# Reading a minibinder interface on a secreted protein, mutation by mutation

Target, a secreted protein (possibly one domain of it): MRLHSSLLALGLLTAANLASAADVAKYDGFLCCNLRTDGSWISDSNYAEDGKRVLPVGTPVSVTGFGRNRVNLKIAGEKQSIGNDYSRDLDNTAFAARYVVTADPKLKLATFPPKIRQAITDGKLTGGMTREQVLMAVGYPISSENPNLDASLWRYWRDSFSEYQVQFGPSGKLVKVTADPQLMNLVWIP
Starting binder, a 66-residue minibinder: QPFGFFRREDLEPMSLNELIYALIQFLLDDDDDDDDDDDDGGAQSRRSMFKDLVDFIVRRAERERQ

Modelled complex:
Amino acid sequence: MRLHSSLLALGLLTAANLASAADVAKYDGFLCCNLRTDGSWISDSNYAEDGKRVLPVGTPVSVTGFGRNRVNLKIAGEKQSIGNDYSRDLDNTAFAARYVVTADPKLKLATFPPKIRQAITDGKLTGGMTREQVLMAVGYPISSENPNLDASLWRYWRDSFSEYQVQFGPSGKLVKVTADPQLMNLVWIP
Amino acid sequence: QPFGFFRREDLEPMSLNELIYALIQFLLDDDDDDDDDDDDGGAQSRRSMFKDLVDFIVRRAERERQ
């Protein structure tokens, strides 16, 4: 009885696992964040390089599947992928859950103070933003450089050379951005 | 070693020769290829990370000239 039950369960699990993997890979949601695509490819580094388009926070998306280190999306009939280049401690399910959220972020965005809404819309940062608001504006900081998002300091790069740092105070609000002067003009609203 | 070569704190103690060797090993590594969909997603990821590693090496070489 145990051996027959184990063989039946294994067979059912094998068939169910194949069907479940295909079914779980497909769901609808919204982009968490302003993400920058190079045609159809979004690196989790989210660099603001010339030639990229911004897909705004709250853009409706469908998760259509996964590759080894990426989540595949459809956005207004167009194929896109978010690549897990630098956050490989996250499996594909956890990675996708960062970027594709089930509640429409535009509803939260409408409740924010006007200066913070403008900063998020422009993909920039300003004083008083929460961690969530920073994420909406610039995306998740890569986990290889930010292994603990509870830290008071997050490290971001606008490109390979252009690091900026985001400091949160004891209340969980952004108190300082550190960058060289040219980069500050690109990332900060005073 | 996993993709820790792209943690800047892991790369900082490497010499320029070690960084160049890491770049060569990255180019020879096919673990990031995506065989499931037969699309170019793995190549796009590798190009993004390749450019980033090259930029780090260039910055290191400029720093050592100072």
């Amino acid at each position: 009885m145990r051996l027959h039950s184990s063989l039946l369960a294994l067979g059912l699990l094998t068939a169910a696992n194949l069907a479940s993997a295909a079914d779980v890979a497909k769901y609808d949601g919204f982009l968490c964040c302003n993400l920058r695509t190079d045609g159809s490819w979004i690196s989790d580094s989210n660099y603001a390089e010339d030639g990229k388009r911004v897909l705004p926070v709250g853009t409706p998306v469908s998760v259509t599947g996964f590759g080894r280190n990426r989540v595949n999306l459809k956005i207004a009939g167009e194929k896109q992928s978010i690549g897990n280049d630098y956050s490989r401690d996250l499996d594909n399910t956890a990675f996708a859950a960062r970027y594709v959220v089930t509640a429409d972020p535009k509803l939260k965005l409408a409740t924010f103070p006007p200066k913070i809404r403008q900063a998020i819309t422009d993909g920039k940062l300003t004083g008083g933003m929460t961690r969530e608001q920073v994420l909406m504006a610039v995306g998740y900081p890569i986990s290889s450089e930010n292994p603990n998002l509870d830290a008071s300091l997050w490290r971001y790069w606008r490109d390979s050379f252009s690091e900026y740092q985001v400091q949160f105070g004891p209340s969980g609000k952004l108190v300082k951005v550190t960058a060289d002067p040219q980069l500050m003009n690109l990332v900060w609203i005073p | 070693q996993p993709f820790g070569f792209f943690r800047r704190e892991d790369l900082e103690p490497m010499s320029l020769n070690e960084l160049i060797y890491a770049l060569i090993q990255f180019l020879l590594d096919d673990d990031d290829d995506d065989d499931d969909d037969d699309d170019d997603g793995g190549a796009q990821s590798r190009r993004s990370m390749f450019k980033d590693l090259v930029d780090f090496i260039v910055r290191r070489a400029e720093r050592e000239r100072q």

## The site

The target offers a mixed surface. Aromatic residues W41, Y47, Y86, W157 and F161 lie among acids (D38, E49, D85, E145) and bases (R68, R70, K79, R88). In the starting design, the binder meets it with three regions. Its N-terminal loop places F6 against the target's Y86 and R8 beside E145 and W157. A long run of aspartates faces the target's basic residues. Its second and third helices cover W41, Y47, Y86, S160 and F161.

The structures here are computed, and so are the changes in binding: they are a model's expectations, not laboratory observations. Each round mutates the parent sequence, meaning the best design so far, and a mutation is carried forward only if the prediction improves.

## The N-terminal loop and the helical face

Q: Round one makes three mutations to the binder: E to G at position 9, S to K at position 45 and F to H at position 56. How does the trio fare?

A: It brings a large predicted gain, and all three become part of the parent sequence. E9 only grazes the target's E145, while G9 forms a backbone hydrogen bond to it. H56 touches the target's S160 and F161, where F56 has no steady contact. K45, however, gives up S45's contact with W41 and hydrogen bond to D85. The whole pose shifts, and R7 gains a salt bridge with E145. Removing an acid from beside acidic E145 probably helps, but the three mutations arrive together, so none can claim the credit.

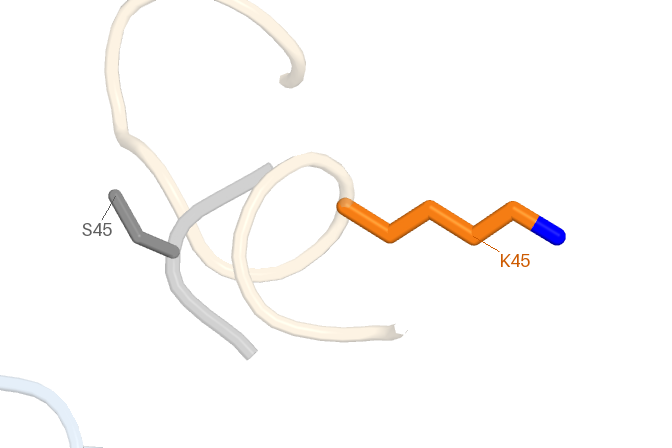
Close-up of S45K, with the old side chain gray and the new one orange; target residues are blue in these close-ups, but none is near enough to be drawn here. Each close-up shows one of several predicted models, with close polar atoms joined by dashes; the description keeps to bonds found in a majority of the models.

Q: Round two changes a single helix 3 residue, M to S at position 49. Does the smaller, polar side chain help?

A: Yes, there is a plain predicted gain, and S49 joins the parent sequence. M49 rests on the target's D85 and Y86; S49 keeps only Y86. Nearby, the binder's R46 gains a salt bridge with D38 and a backbone hydrogen bond to W41, and R47 now touches D85. A likely reason is that the smaller side chain leaves more room for these arginines. H56 loses its contact with S160 along the way.

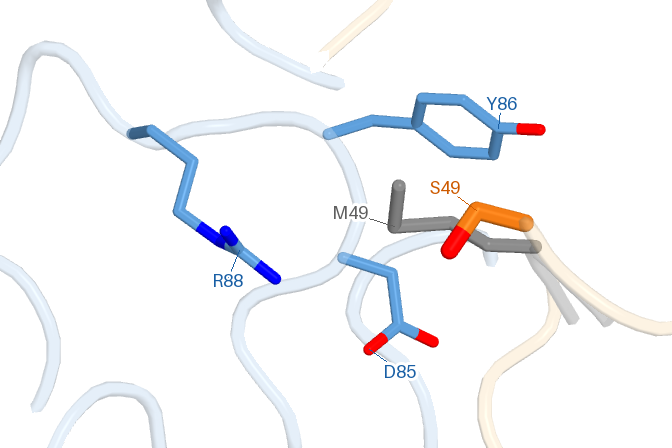
Close-up of M49S with target residues D85, Y86 and R88.

Q: Round three goes further along helix 3, with D to N at position 55. The size hardly changes, but the charge disappears. What follows?

A: A large predicted loss follows, so the parent sequence keeps D55. This aspartate hydrogen-bonds to the target's S160 and touches F161, though it also sits close to E49, which carries the same charge. The model cannot place the variant reliably, so there are no new contacts to compare. Losing the charge might even have eased the tension with E49; the contacts do not explain the result.

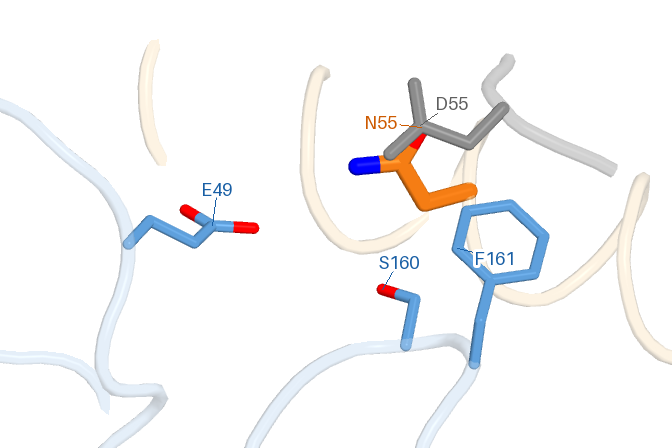
Close-up of D55N with target residues E49, S160 and F161.

## Position 8 in the N-terminal loop

Q: Round four combines R to P at position 8, Q to A at position 44 and S to H at position 49. Can the set improve on the parent sequence?

A: No: the prediction is a plain loss, and none of the three is kept. R8 is a busy residue, hydrogen-bonding to the target's Y47 and to the backbone of D159 and S160 while lying against Y86, I142 and W157. P8 retains contact only with W157 and S160. A44 touches S40, and H49 hydrogen-bonds to D85. The pose moves, bringing F3 onto Y86 but costing G9 its bond to E145 and D37 its salt bridge with K79. Proline's lack of a charged, hydrogen-bonding side chain may contribute, but the loss belongs to the set.

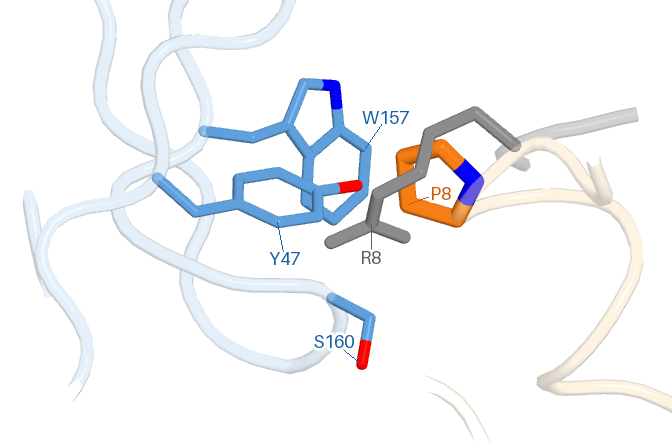
Close-up of R8P with target residues Y47, W157 and S160, the old binder laid onto the new pose.

Q: Round five tests R to P at position 8 alone. What does the parent sequence lose without its arginine?

A: A great deal, by this prediction: the loss is large, and R8 stays. The model finds no dependable position for the variant, so only the old contacts can be read. The hydrogen bonds to Y47, D159 and S160 all come from the arginine side chain, and proline cannot replace them. That is the probable reason, and here no other mutation confuses the picture.

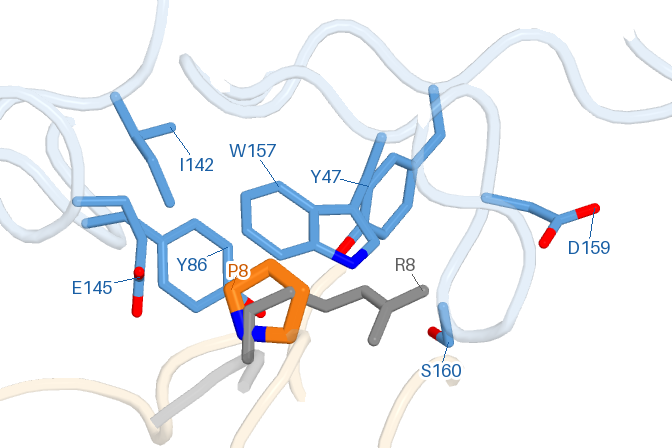
Close-up of R8P with target residues Y47, Y86, I142, E145, W157, D159 and S160.

Q: Round six tries R to H at position 8, together with D to N at position 37 and S to D at position 49. Is histidine a workable substitute in this company?

A: Not in this combination, which gives a large predicted loss and leaves the parent sequence unchanged. Histidine is shorter than arginine and less reliably charged, so it may not reach all of R8's partners. N37 also lacks the charge that D37 uses in its salt bridge with the target's K79, and D49 brings an acid to a position near D85. With no trustworthy pose, the damage cannot be divided among them.

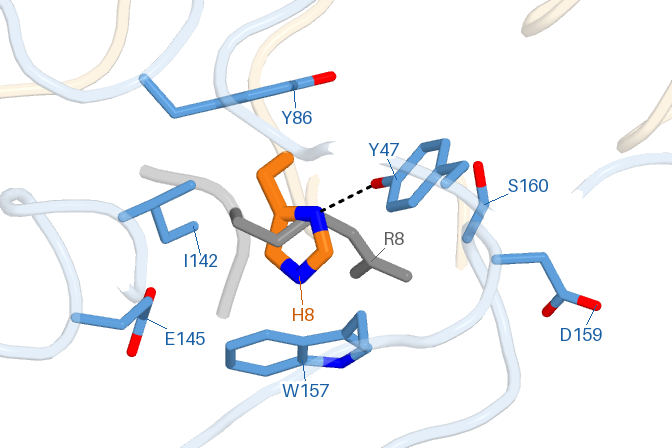
Close-up of R8H with target residues Y47, Y86, I142, E145, W157, D159 and S160.

## Helix 3, beside E49 and S160

Q: Round seven returns to helix 3 with D to L at position 55. Could a greasy side chain do better beside the target's F161?

A: The model expects a large loss, so D55 remains. Leucine could in principle suit F161, but it cannot form the hydrogen bond that D55 makes to S160, which is a plausible part of the cost. The predicted placement is too uncertain to show what L55 would touch.

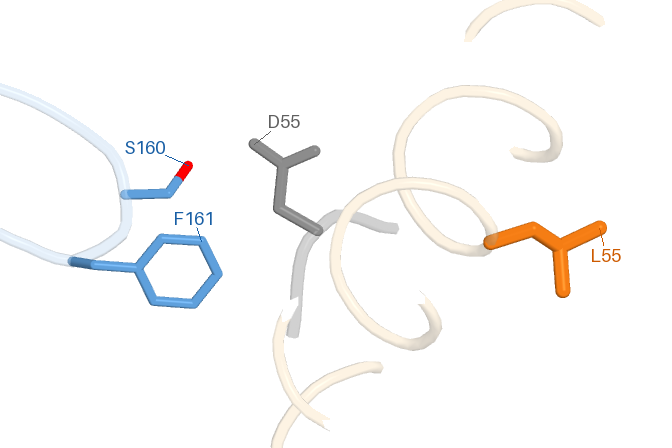
Close-up of D55L with target residues S160 and F161, the variant laid onto the earlier design's pose.

Q: Round eight keeps that D to L mutation at position 55 and adds D to E at position 10 and E to N at position 12. Do the two loop mutations change the picture?

A: They bring no rescue: this is again a large predicted loss, and the parent sequence stands. D10 has no steady contact with the target, and E12 only grazes W157 and S160. Since D55L alone already carries a large predicted loss, it may account for much of this one, but the effects of E10 and N12 remain unknown.

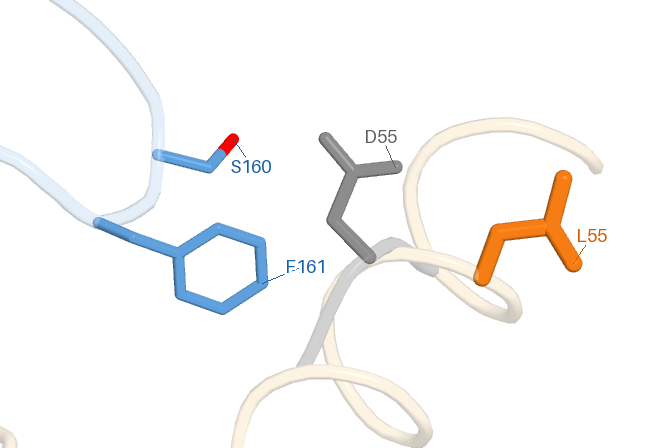
Close-up of D55L with target residues S160 and F161, the variant laid onto the earlier design's pose.

Q: Round nine swaps one base for another, K to R at position 51. Is the positive charge enough?

A: Apparently not, as the predicted loss is large and K51 is retained. K51 forms a salt bridge with the target's E49, and arginine could be expected to do the same. The contacts therefore do not explain the drop, and the variant has no reliable pose that might.

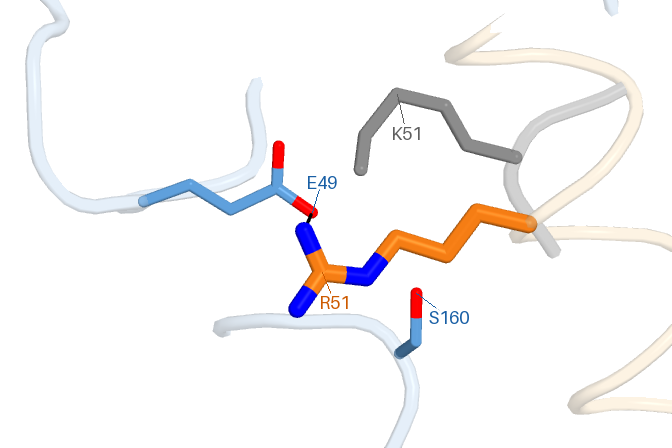
Close-up of K51R with target residues E49 and S160.

## Loop aromatics, the acidic run and R47

Q: Round ten mutates three loop residues: F to G at position 5, R to E at position 8 and D to M at position 34. What becomes of the interface?

A: The prediction is a large loss, and the parent sequence is unchanged. F5 rests against the target's Y86, R88 and S144; R8 has the wide set of contacts already described; D34 touches G67 and pairs with R70. The mutations remove an aromatic ring, reverse one charge and erase another, any of which could hurt. Without a dependable pose, the round cannot say which matters most.

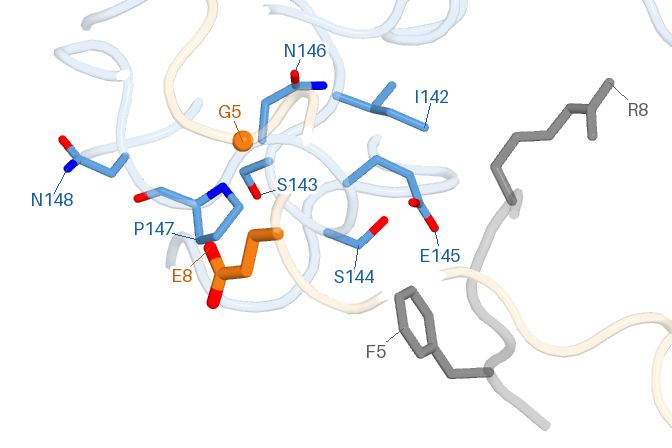
Close-up of R8E and F5G with target residues I142, S143, S144, E145, N146, P147 and N148, the variant laid onto the earlier design's pose.

Q: Round eleven changes F to M at position 5, F to R at position 6 and D to Y at position 36. Can the loops absorb all this?

A: The model predicts a large loss, and nothing is carried forward. F5 and F6 both lie against the target's Y86, so losing two aromatic rings there is a reasonable suspect. D36 merely brushes N72. The variant's position is unclear, and the three effects cannot be separated.

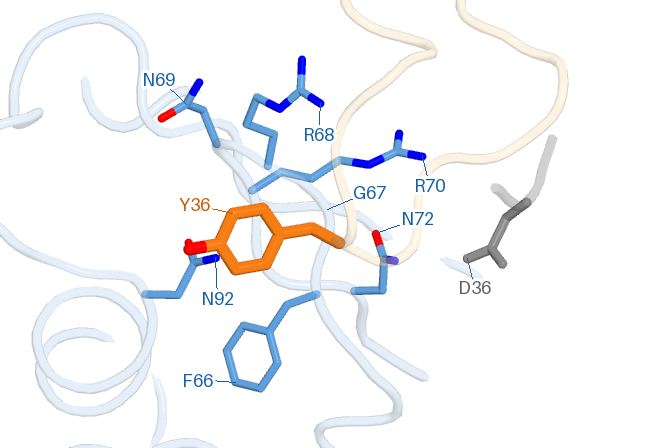
Close-up of D36Y with target residues F66, G67, R68, N69, R70, N72 and N92, the variant laid onto the earlier design's pose.

Q: Round twelve makes one mutation between helices 2 and 3, R to N at position 47. How much rests on this arginine?

A: Much, it seems: the predicted loss is large, and R47 stays. It pairs with the target's D85, hydrogen-bonds to the backbone of N69 and N84, and lies against W41, all despite the like charge of nearby R88. Asparagine is shorter and neutral, so it cannot form that salt bridge, a likely reason for the drop. No new contacts can be read with confidence.

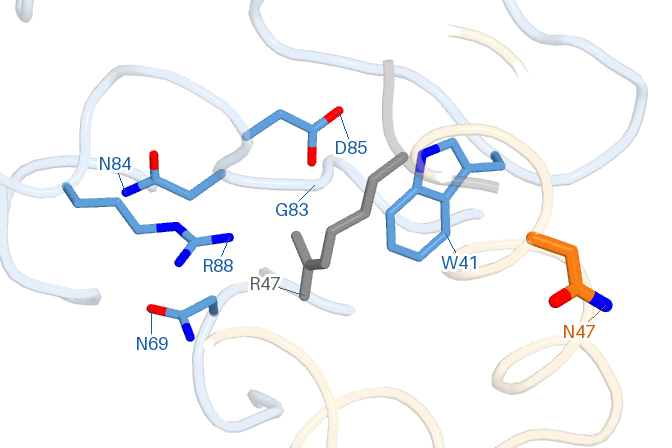
Close-up of R47N with target residues W41, N69, G83, N84, D85 and R88, the variant laid onto the earlier design's pose.

Q: Round thirteen lengthens an acid in the aspartate run, D to E at position 36. Does the extra reach matter?

A: The prediction barely moves, showing no clear gain or loss, so the parent sequence keeps D36. The aspartate only brushes the target's N72, and E36 has no steady contact at all. With so little at stake here, a neutral result makes sense.

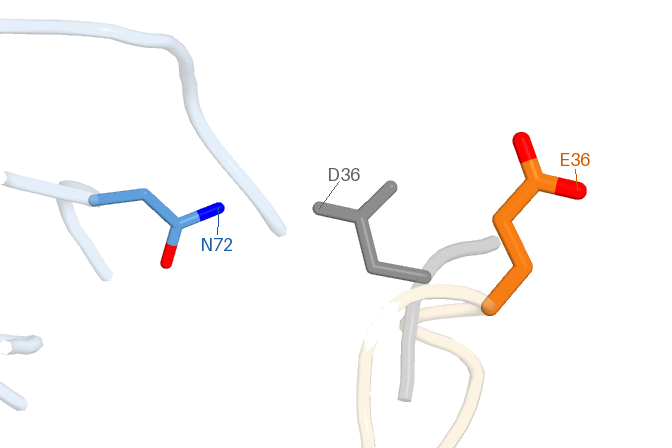
Close-up of D36E with target residue N72.

## Around Y47 and Y86

Q: Round fourteen changes D to N at position 52 in helix 3. Can a neutral side chain of similar size take over?

A: The answer is a large predicted loss, and D52 is kept. It hydrogen-bonds to the target's Y47, Y86 and S160. Asparagine can also hydrogen-bond, so the missing negative charge is the likelier cause, though the model offers no firm pose to check this against.

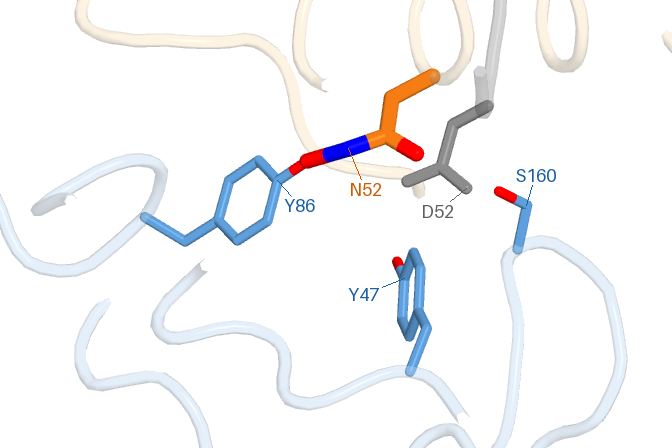
Close-up of D52N with target residues Y47, Y86 and S160.

Q: Round fifteen puts H in place of F at position 6. Will another aromatic ring serve?

A: Not according to the model, which predicts a large loss; F6 stays in the parent sequence. Its one listed contact is with the target's Y86. Histidine is aromatic too, but more polar, and so perhaps a poorer partner for that ring. Where H6 would settle is uncertain.

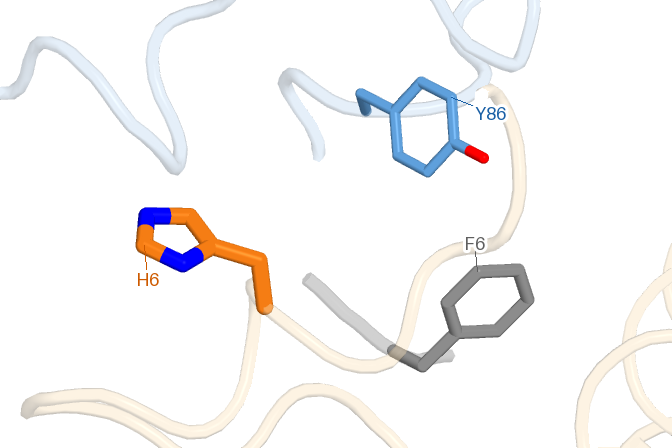
Close-up of F6H with target residue Y86, the variant laid onto the earlier design's pose.

## R46 and its neighbors

Q: Round sixteen combines R to A at position 46, S to N at position 49 and D to S at position 55. Which contacts survive?

A: Some do, yet the predicted loss is large and the parent sequence holds. A46 still touches the target's W41 but loses R46's salt bridge with D38 and its hydrogen bonds to S40 and W41. N49 gains a hydrogen bond to the backbone of D85, while S55 keeps F161 and loses S160. The binder's D37 also loses its salt bridge with K79. Lost charge pairing probably outweighs the small gain at N49, though the three mutations share the result.

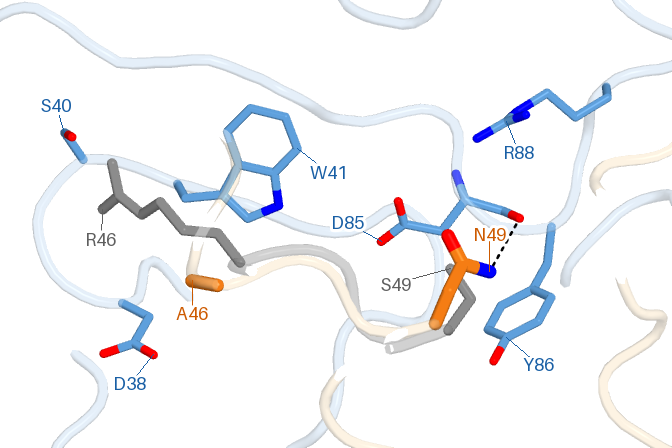
Close-up of R46A and S49N with target residues D38, S40, W41, D85, Y86 and R88.

Q: Round seventeen brings in bulk, with G to Y at position 9, R to M at position 46 and D to W at position 55. Does more surface help?

A: The model again expects a large loss, and all three mutations are dropped. G9 offers the target's E145 a backbone hydrogen bond, R46 pairs with D38, and D55 bonds to S160. Methionine and tryptophan carry no charge to replace those they displace, a probable part of the cost. The pose is too uncertain to apportion it.

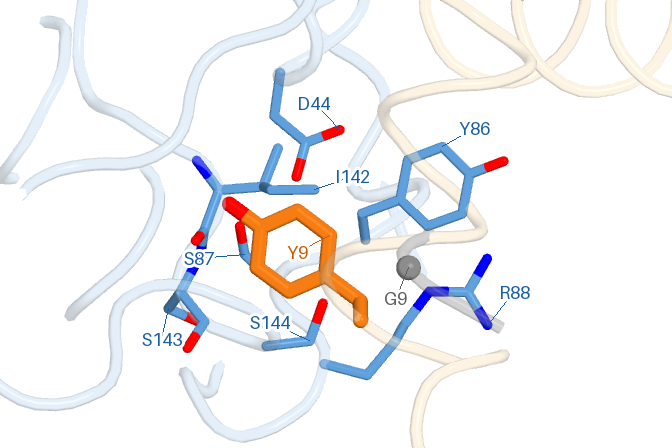
Close-up of G9Y with target residues D44, Y86, S87, R88, I142, S143 and S144, the variant laid onto the earlier design's pose.

## The final interface

The best design overall is the parent sequence that emerges from round two. It carries E9G, S45K, M49S and F56H, and shows a large predicted gain over the start.

Final binder: QPFGFFRRGDLEPMSLNELIYALIQFLLDDDDDDDDDDDDGGAQKRRSSFKDLVDHIVRRAERERQ

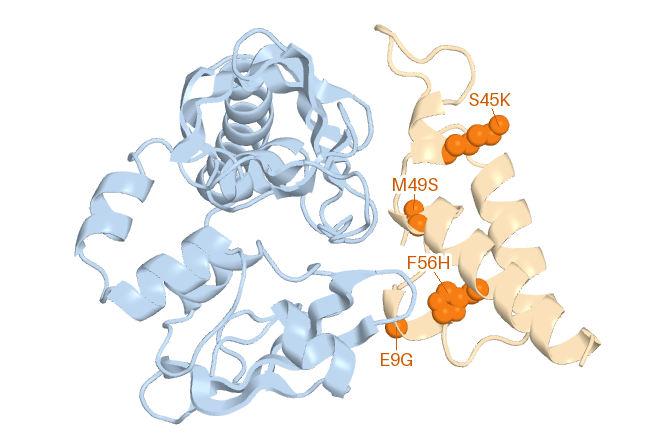
The whole final complex, with the target pale blue, the binder pale orange and the side chains that differ from the start shown as orange spheres.

## What this target wants from a binder

The predictions favor an arginine at position 8, long enough to reach Y47, D159 and S160. Proline alone fails there, and histidine and glutamate fail in company. Beside it, F6 should stay a phenylalanine against Y86; F5 probably should too, though it is only tested alongside other mutations. Glycine at position 9 belongs to a successful trio, so its own share is unproven.

On helix 3, D52 and D55 each want to remain aspartate: asparagine fails at both, and leucine fails at 55. K51 is best left as lysine, even though its contacts do not show why arginine fails. At position 49, small serine improves on methionine, while histidine, aspartate and asparagine appear only in losing combinations. H56 comes from the same trio as G9, with the same doubt.

Near W41 and D85, R47 needs its length and positive charge. R46 probably does as well, given its pairing with D38, but it is never tested alone. In the acidic run, D33, D34 and D37 face the basic residues R68, R70 and K79, so keeping those charges is sensible, if not separately proven. D36 has more freedom, at least to become glutamate.

What to avoid, then, is removing charge where the binder's side chains meet the target's polar and charged groups, or trading the phenylalanine at position 6 for something more polar. Even a conservative swap can carry a large predicted cost here, so changes are best tried one at a time.